Designing a minibinder against Cas2

The binding site on the CRISPR-associated endoribonuclease Cas2, from the Terrabacteria group, poses a problem of mixed chemistry. Its beta strands display leucines and valines alongside polar and charged side chains, so a binder must cover the greasy patches without stranding polar groups away from water or a partner. The starting binder is a helical protein of 88 residues.

Target sequence: MLVLITYDVNTQTAAGRKRLRQVAKQCVNYGQRVQNSVFECVLDAAKFREVQHKLEKIIDVEKDSLRFYLLGNNYKNKVEHIGAKASFDVEDTLII

Starting binder: QRSLAEQGGFGRLLDRAFLRVVERLERMPVASLSRAQRDELAEAGVEEMRRVLRRNGIPPSPELERRIAQAFAALRVVLDRLAREQAQ

This is the structural model for those sequences.
């Protein structure tokens, strides 16, 4: 399945800048960079859970976020989020 | 009435808008399009995402612009892959 890994790491501190480099370093093991903080990966379900787990260990879940766009025929199009939310996420406010 | 809820709730809305754009692109014959034409589709996709956000009262912000830039790059990847799959 096609997985687009996007991340938003807080770089206000040296520790945050280190986490950013570590996230990118891991992502190159799974796919190709298509833009700053965006990687294109072709993964099966096991590899996807592996990369989620590895990246989750790197980020600070209170300051950083990961988003995974899961695209492909054998897996419903989905978005998965780990880490700090953009404020809140409310289903009843969605107008499609 | 663009309240705190509207300012803070765009993550899930953005993701759903993105996935709807992807679903539309999956139904389009894109293999014959040039790279410039595919880029125009990606631009149209993010503009549709902006419209969805406006309908739901989400104001512009630096965070939103970062997410839109990521979404644009993601749509370019999607279009390139769709074009290759359709050409097989």
């Amino acid at each position: 399945m096609l997985v687009l890994i996007t991340y938003d790491v807080n770089t206000q501190t040296a520790a945050g800048r280190k986490r950013l480099r570590q996230v990118a370093k891991q992502c190159v093991n799974y796919g190709q960079r298509v833009q700053n903080s965006v990687f294109e990966c072709v993964l099966d379900a096991a590899k996807f859970r592996e990369v989620q787990h590895k990246l989750e260990k790197i980020i600070d879940v209170e300051k950083d976020s990961l988003r995974f766009y899961l695209l492909g025929n054998n897996y419903k199009n989905k978005v998965e989020h780990i880490g700090a939310k953009a404020s809140f996420d409310v289903e009843d406010t969605l107008i499609i | 009435q663009r309240s705190l809820a509207e300012q803070g709730g765009f993550g899930r809305l953005l993701d759903r808008a993105f996935l709807r754009v992807v679903e539309r692109l999956e139904r389009m014959p894109v293999a014959s399009l040039s790279r410039a034409q595919r880029d125009e589709l990606a631009e149209a996709g993010v503009e549709e995402m902006r419209r969805v956000l406006r309908r739901n009262g989400i104001p512009p912000s630096p965070e939103l612009e970062r997410r839109i830039a990521q979404a644009f790059a993601a749509l370019r990847v999607v279009l390139d892959r769709l074009a290759r799959e359709q050409a097989q």

All structures and binding effects here are computed, not measured, and may be mistaken. Each variant is built on, and compared with, the current lead, meaning the best design so far.

Variant 1. L4W and D15Y put aromatic rings on the binder's first and second helices. Binder Leu4 grazes target Phe88, while Asp15 forms a salt bridge with target Arg67 and rests on target Val79. When both mutations are applied, binding is predicted to weaken, and the starting design remains the lead. The variant has no reliable modelled placement, so the contacts cannot show which mutation is responsible.

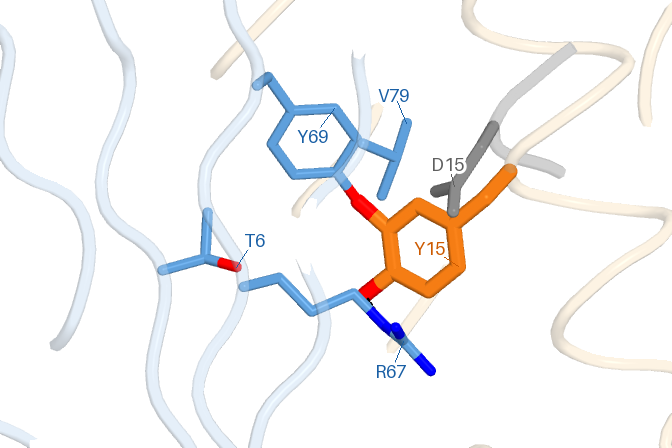
D15Y near target Thr6, Arg67, Tyr69 and Val79, with the old side chain in gray, the new one in orange and target residues in blue. Dashes in these pictures mark polar contacts in a single prediction; the description keeps to bonds found in a majority of the models.

Variant 2. A74M lengthens a side chain on the binder's fourth helix, where alanine only just reaches target Leu4. Binding-wise, the variant is predicted to be greatly improved, and it becomes the current lead. Met74 lies against target Leu4, Thr6 and Tyr69, and its flexible, nonpolar chain probably fills space that alanine leaves empty over the strands. That apparently outweighs the loss of the Asp15 salt bridge and of a hydrogen bond from binder Gln70 to the backbone of target Tyr7.

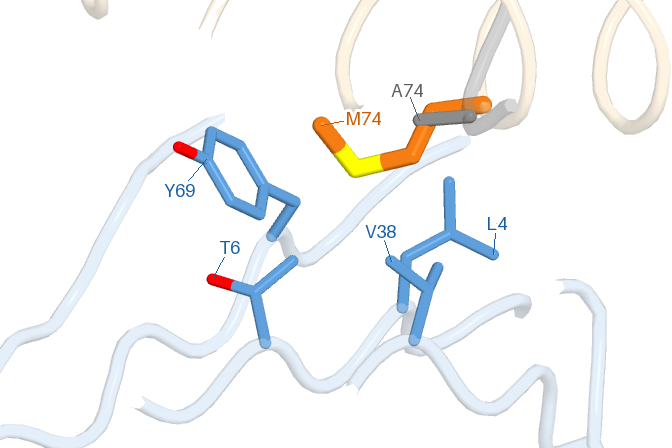
A74M with target Leu4, Thr6, Val38 and Tyr69.

Variant 3. R12E reverses a second-helix charge that pairs with target Asp89, and M74A removes the methionine lying on target Leu4, Thr6 and Tyr69. Swapped into the current lead, these changes sharply impair predicted binding. The binder shifts, with Glu12 merely brushing target Arg67 and Ala74 brushing target Leu4. The two polar contacts lost in variant 2 return, but do not compensate. Losing methionine is a likely cause, though the broken charge pair may contribute.

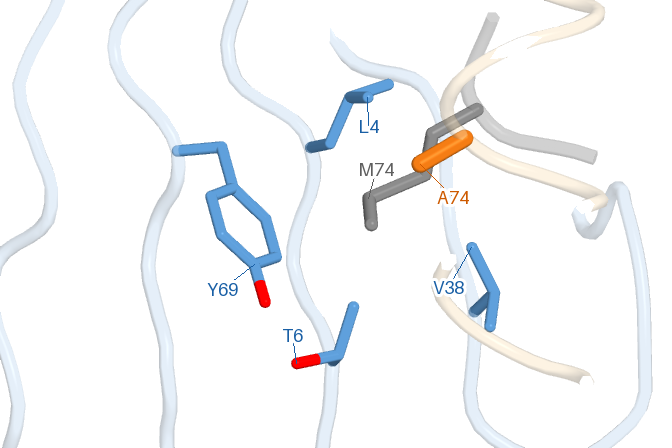
M74A with target Leu4, Thr6, Val38 and Tyr69.

Variant 4. R81E replaces a fourth-helix arginine that touches target Leu2 and forms a salt bridge with target Glu40. With this mutation, binding is expected to weaken greatly. Glu81 still touches Leu2, but the salt bridge is gone. Setting one carboxylate near another probably turns attraction into repulsion, which suggests that the charge at this position matters beyond its packing.

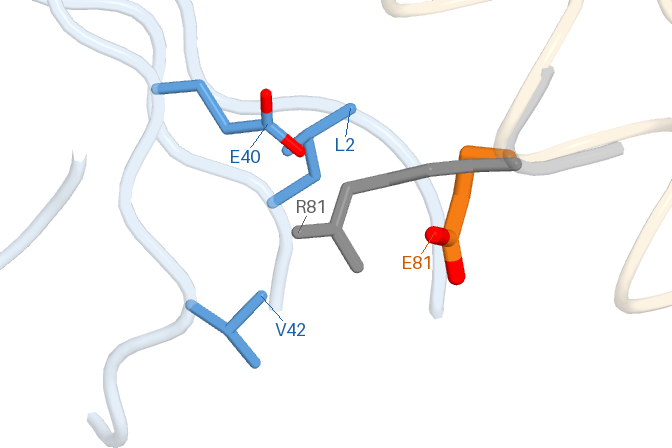
R81E with target Leu2, Glu40 and Val42.

Variant 5. R20Y changes a second-helix arginine that leans on target Ile96. In predicted binding, the variant is severely impaired. It settles into no dependable position on the target, so the reason is unclear. An arginine can touch a nonpolar residue through its long aliphatic stem, and such a contact does not mean that a rigid ring will serve in its place.

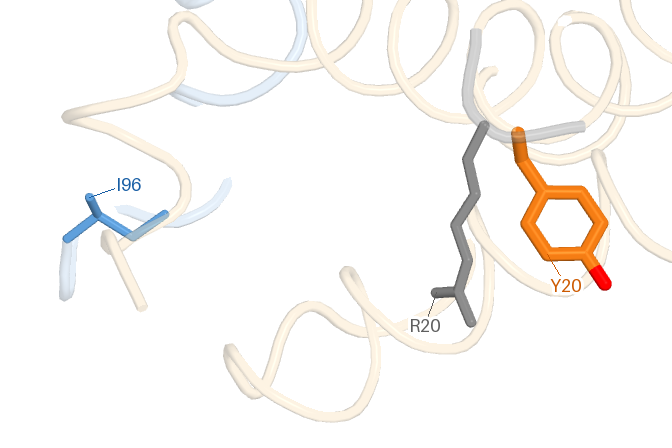
R20Y with target Ile96.

Variant 6. E23N alters a second-helix glutamate that skims target Asn77, and M74Y replaces the methionine over target Leu4, Thr6 and Tyr69. Introduced into the current lead, the pair greatly reduces predicted binding. No trustworthy arrangement of the complex emerges. Tyrosine may be too broad and stiff for the space that methionine occupies, but its effect cannot be separated from that of E23N.

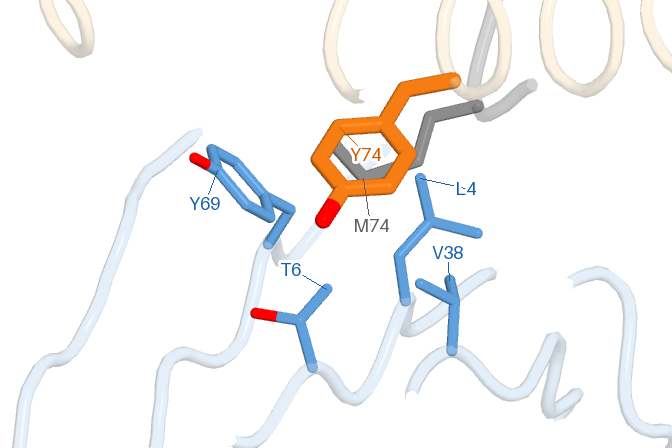
M74Y with target Leu4, Thr6, Val38 and Tyr69.

Variant 7. R66P replaces the fourth-helix arginine that pairs with target Asp8. When it is applied, predicted binding persists about unchanged, and the mutation is not carried forward. Pro66 makes no lasting target contact, while binder Asp15 regains its salt bridge with target Arg67. The Asp8 pairing may be worth little, as is common for salt bridges exposed to water, or the regained bridge may offset its loss.

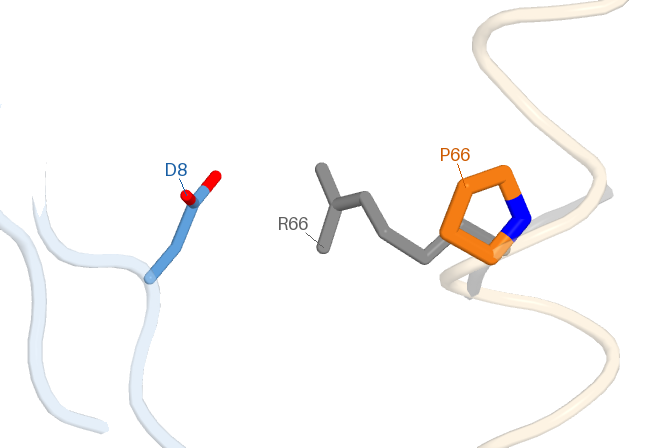
R66P with target Asp8.

Variant 8. F18V and E26N shorten two second-helix residues: Phe18 sits against target Tyr69 and Leu71, and Glu26 hydrogen-bonds to target Asn77. Binding-wise, the variant is computed to be much worse. Val18 keeps Tyr69 but loses Leu71, and Asn26 scarcely reaches Asn77. Shorter reach plausibly explains the decline, though either mutation could account for most of it.

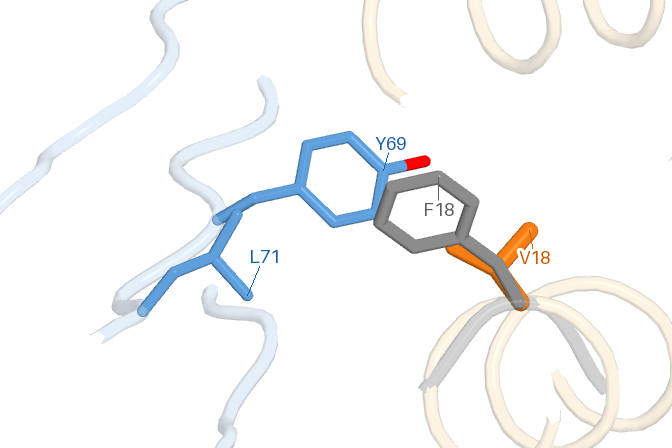
F18V with target Tyr69 and Leu71.

Variant 9. D15W replaces the aspartate that, in the current lead, hydrogen-bonds to target Tyr69 and rests on target Val79. Swapped in alone, this change heavily impairs predicted binding. The binder can no longer be placed with confidence. A bulky indole probably fits poorly where a small carboxylate can accept a hydrogen bond and sit near the positive charge of target Arg67. The same reasoning could apply to the tyrosine in variant 1.

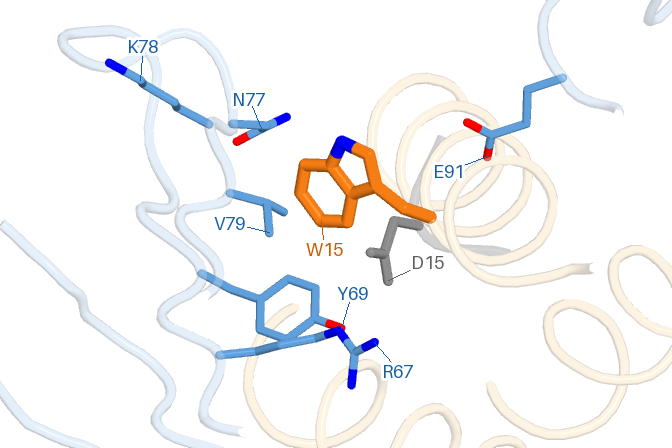
D15W with target Arg67, Tyr69, Asn77, Lys78, Val79 and Glu91.

Variant 10. L19E puts a charge on the second helix, where leucine nestles against target Asn77, Lys78 and Val79. With this mutation, the modelled hold on the target weakens greatly. The new contacts are too uncertain to read. Leucine probably covers nonpolar parts of these residues, and a glutamate would pay to shed its water there, even with a lysine nearby.

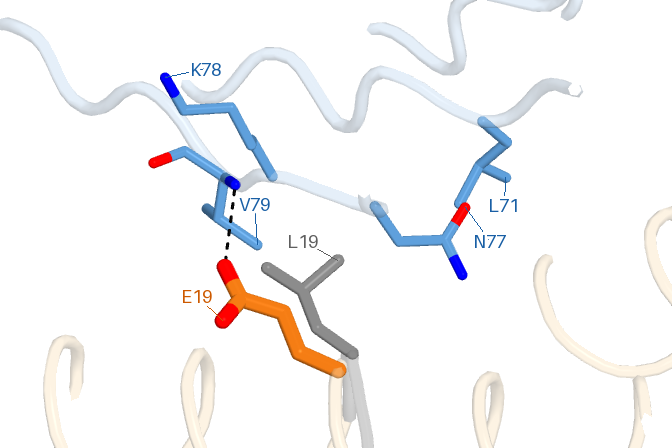
L19E with target Leu71, Asn77, Lys78 and Val79.

Variant 11. E23R and R66E reverse two binder charges, one grazing target Asn77 and the other paired with target Asp8. In predicted binding, the variant is essentially unchanged, and the current lead stays. Arg23 still only grazes Asn77, Glu66 has no stable target contact, and the Asp15 salt bridge returns. Together with variant 7, this suggests that the pairing with Asp8 is dispensable.

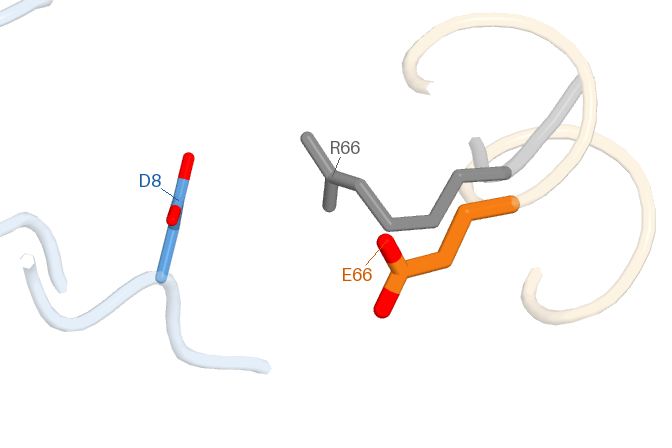
R66E with target Asp8.

Variant 12. R67E changes the binder's Arg67, on the fourth helix, which lies against the target's own Arg67 despite their like charges. Placed in the current lead, the change impairs predicted binding. Yet Glu67 forms a salt bridge with that target arginine, as does binder Asp15. These contacts do not explain the result, a reminder that an added charge pair need not improve an interface.

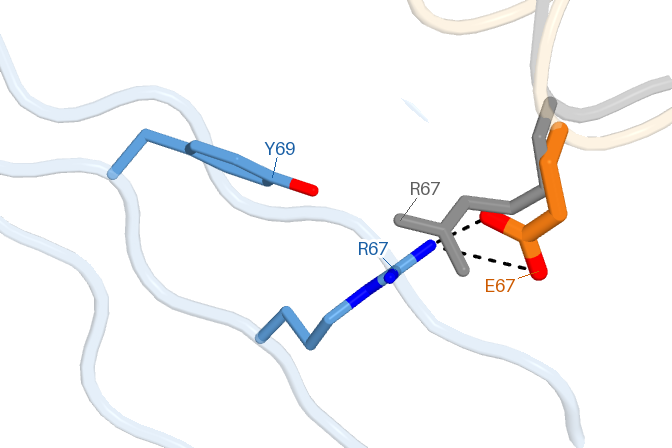
Binder R67E with target Arg67 and Tyr69.

Variant 13. L4Y changes a first-helix leucine that has no consistent target contact in the current lead. When it is applied, binding is expected to stay much the same, and the mutation is left behind. Binder Tyr4 does reach target Phe88 and Val90. These lie toward the target's C-terminal end, where extra packing may be worth less than it is on the strands.

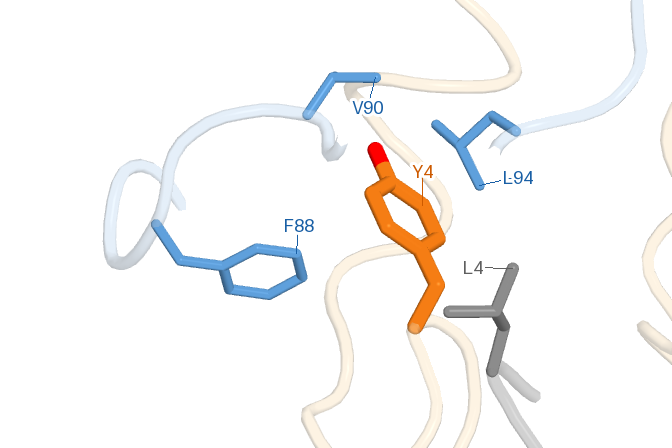
Binder L4Y with target Phe88, Val90 and Leu94.

Variant 14. F18V and L19D change neighbours on the second helix, the first touching target Tyr69 and Leu71, the second target Asn77, Lys78 and Val79. Binding-wise, the variant is predicted to be far poorer. The binder adopts a different pose, in which Val18 has no steady partner and Asp19 pairs with target Arg21. In line with variants 8 and 10, the two hydrophobic side chains probably help seat this helix on the strands.

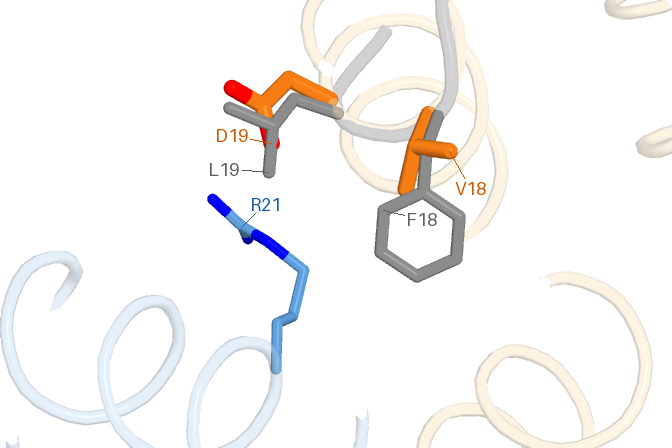
L19D and F18V with target Arg21, showing the earlier binder overlaid on the variant's pose.

Variant 15. V22A trims a second-helix valine that lightly touches target Leu71 and Asn77, and Q70S trims a fourth-helix glutamine lying on target Thr6 and Val38. Swapped into the current lead, they strongly impair predicted binding. The binder's position becomes uncertain. Smaller side chains may leave gaps beneath both helices, but neither mutation is tested alone.

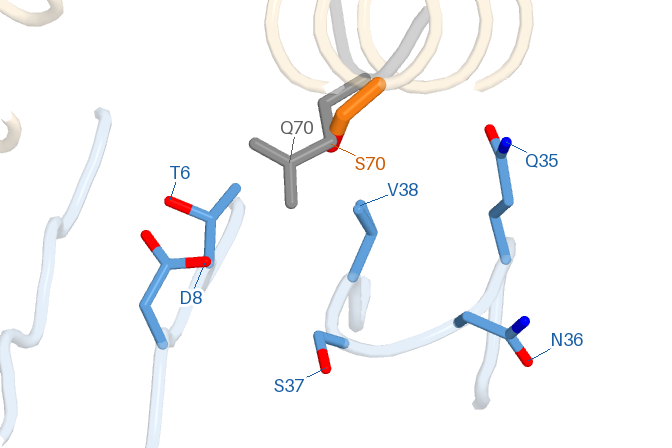
Q70S overlaid on the earlier design's pose, with target Thr6, Asp8, Gln35, Asn36, Ser37 and Val38.

Variant 16. L13F enlarges a second-helix leucine that contacts target Leu94. With this mutation, predicted binding holds about level, and the lead keeps its leucine. The binder shifts, Phe13 spreads across target Asp92, Thr93 and Leu94, and binder Val52 and Asn56 also meet Leu94. As in variant 13, more contact with the target's C-terminal stretch appears to bring little.

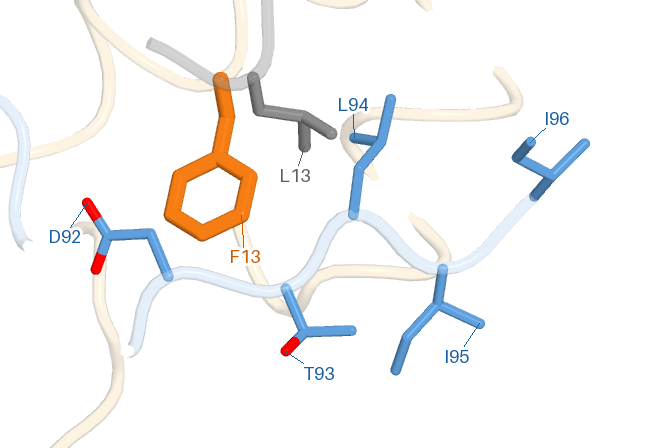
L13F with target Asp92, Thr93, Leu94, Ile95 and Ile96.

Variant 17. D15M replaces the aspartate that contacts target Tyr69 and Val79, and N56V replaces a third-helix asparagine hydrogen-bonded to the backbone of target Ile95. In computed binding, the variant is greatly impaired. It yields no reliable complex to inspect. Neither new side chain is suited to keeping the old hydrogen bond, and the result fits a preference for Asp15, although N56V may share responsibility.

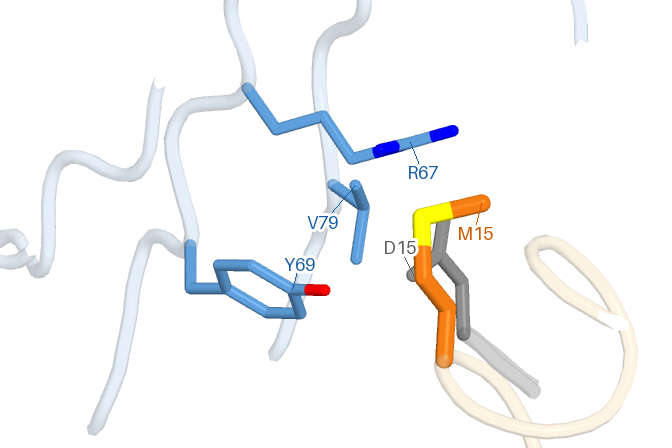
D15M with target Arg67, Tyr69 and Val79.

Variant 18. F10Y adds a hydroxyl to a second-helix phenylalanine that has no persistent target contact. Swapped in, the change boosts predicted binding, and this variant becomes the current lead. Tyr10 has no persistent target contact either, so the interface contacts do not explain the gain. An indirect effect on the binder's own structure is possible.

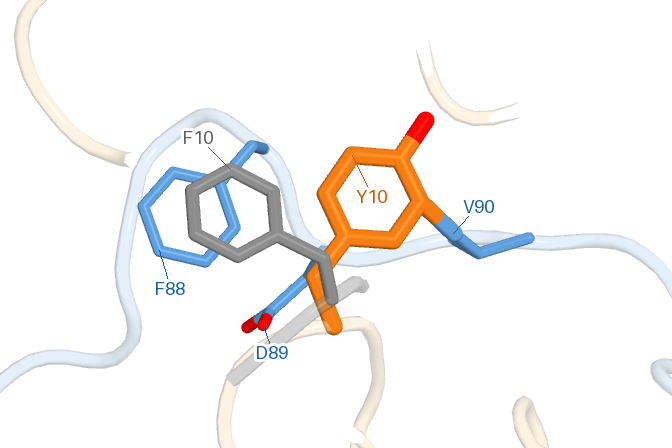
F10Y with target Phe88, Asp89 and Val90.

Variant 19. G11S gives a side chain to a second-helix glycine that just brushes target Arg67, and F72R changes a fourth-helix residue with no regular target contact. When both are applied, binding is predicted to strengthen, and both are kept. Ser11 hydrogen-bonds to target Arg67, binder Asp15 gains packing against target Tyr69, and Arg72 finds no regular partner on the target. The new hydrogen bond is a plausible cause, but an indirect contribution from F72R cannot be excluded.

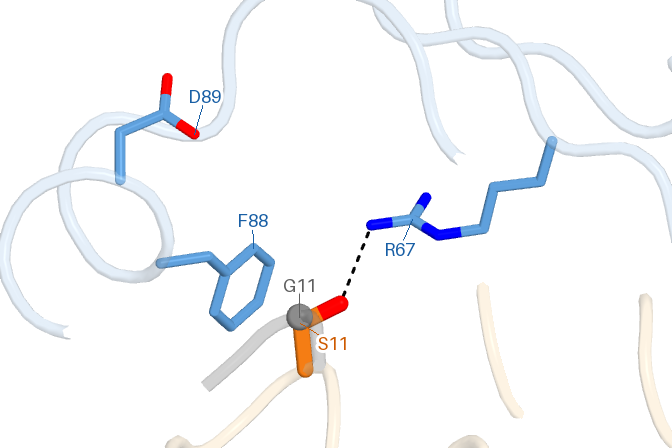
G11S with target Arg67, Phe88 and Asp89.

The best design overall is variant 19, which carries F10Y, G11S, F72R and A74M. Its predicted binding is far better than that of the starting design, and its interface is modelled with confidence.

Final binder: QRSLAEQGGYSRLLDRAFLRVVERLERMPVASLSRAQRDELAEAGVEEMRRVLRRNGIPPSPELERRIAQARAMLRVVLDRLAREQAQ

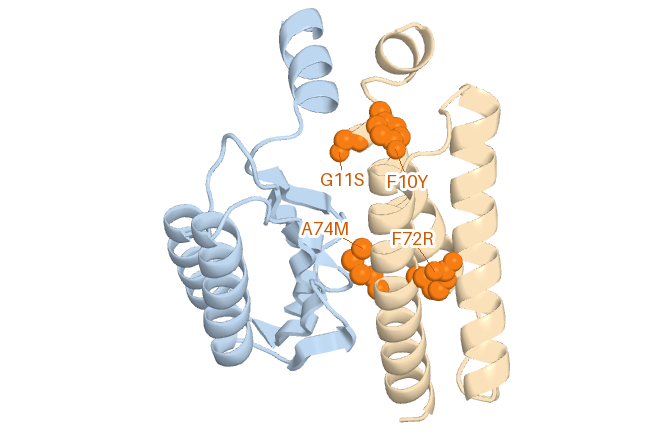
The whole final complex, with Cas2 in pale blue, the binder in pale orange and the side chains that differ from the start as orange spheres.

The predictions favor a binder that lays its second and fourth helices across the target's strands. On the fourth helix, they favor a flexible, nonpolar Met74 over target Leu4, Thr6 and Tyr69, and a positive Arg81 beside target Glu40, with binder Gln70, Ala73 and Val77 completing that face. On the second, they favor a small, acidic Asp15 near target Arg67 and Tyr69, a hydrophobic Leu19 against target Asn77 to Val79, and arginine over tyrosine at position 20. Binder Tyr10 is also favored, for unclear reasons, while support for an aromatic Phe18 and a hydrogen-bonding Ser11 comes only from paired mutations.

The predictions argue against bulk at binder position 15, acids at 19, 67 and 81, and probably a large ring at 74. They give little reward for pairing with target Asp8 or for added packing on the target's C-terminal stretch.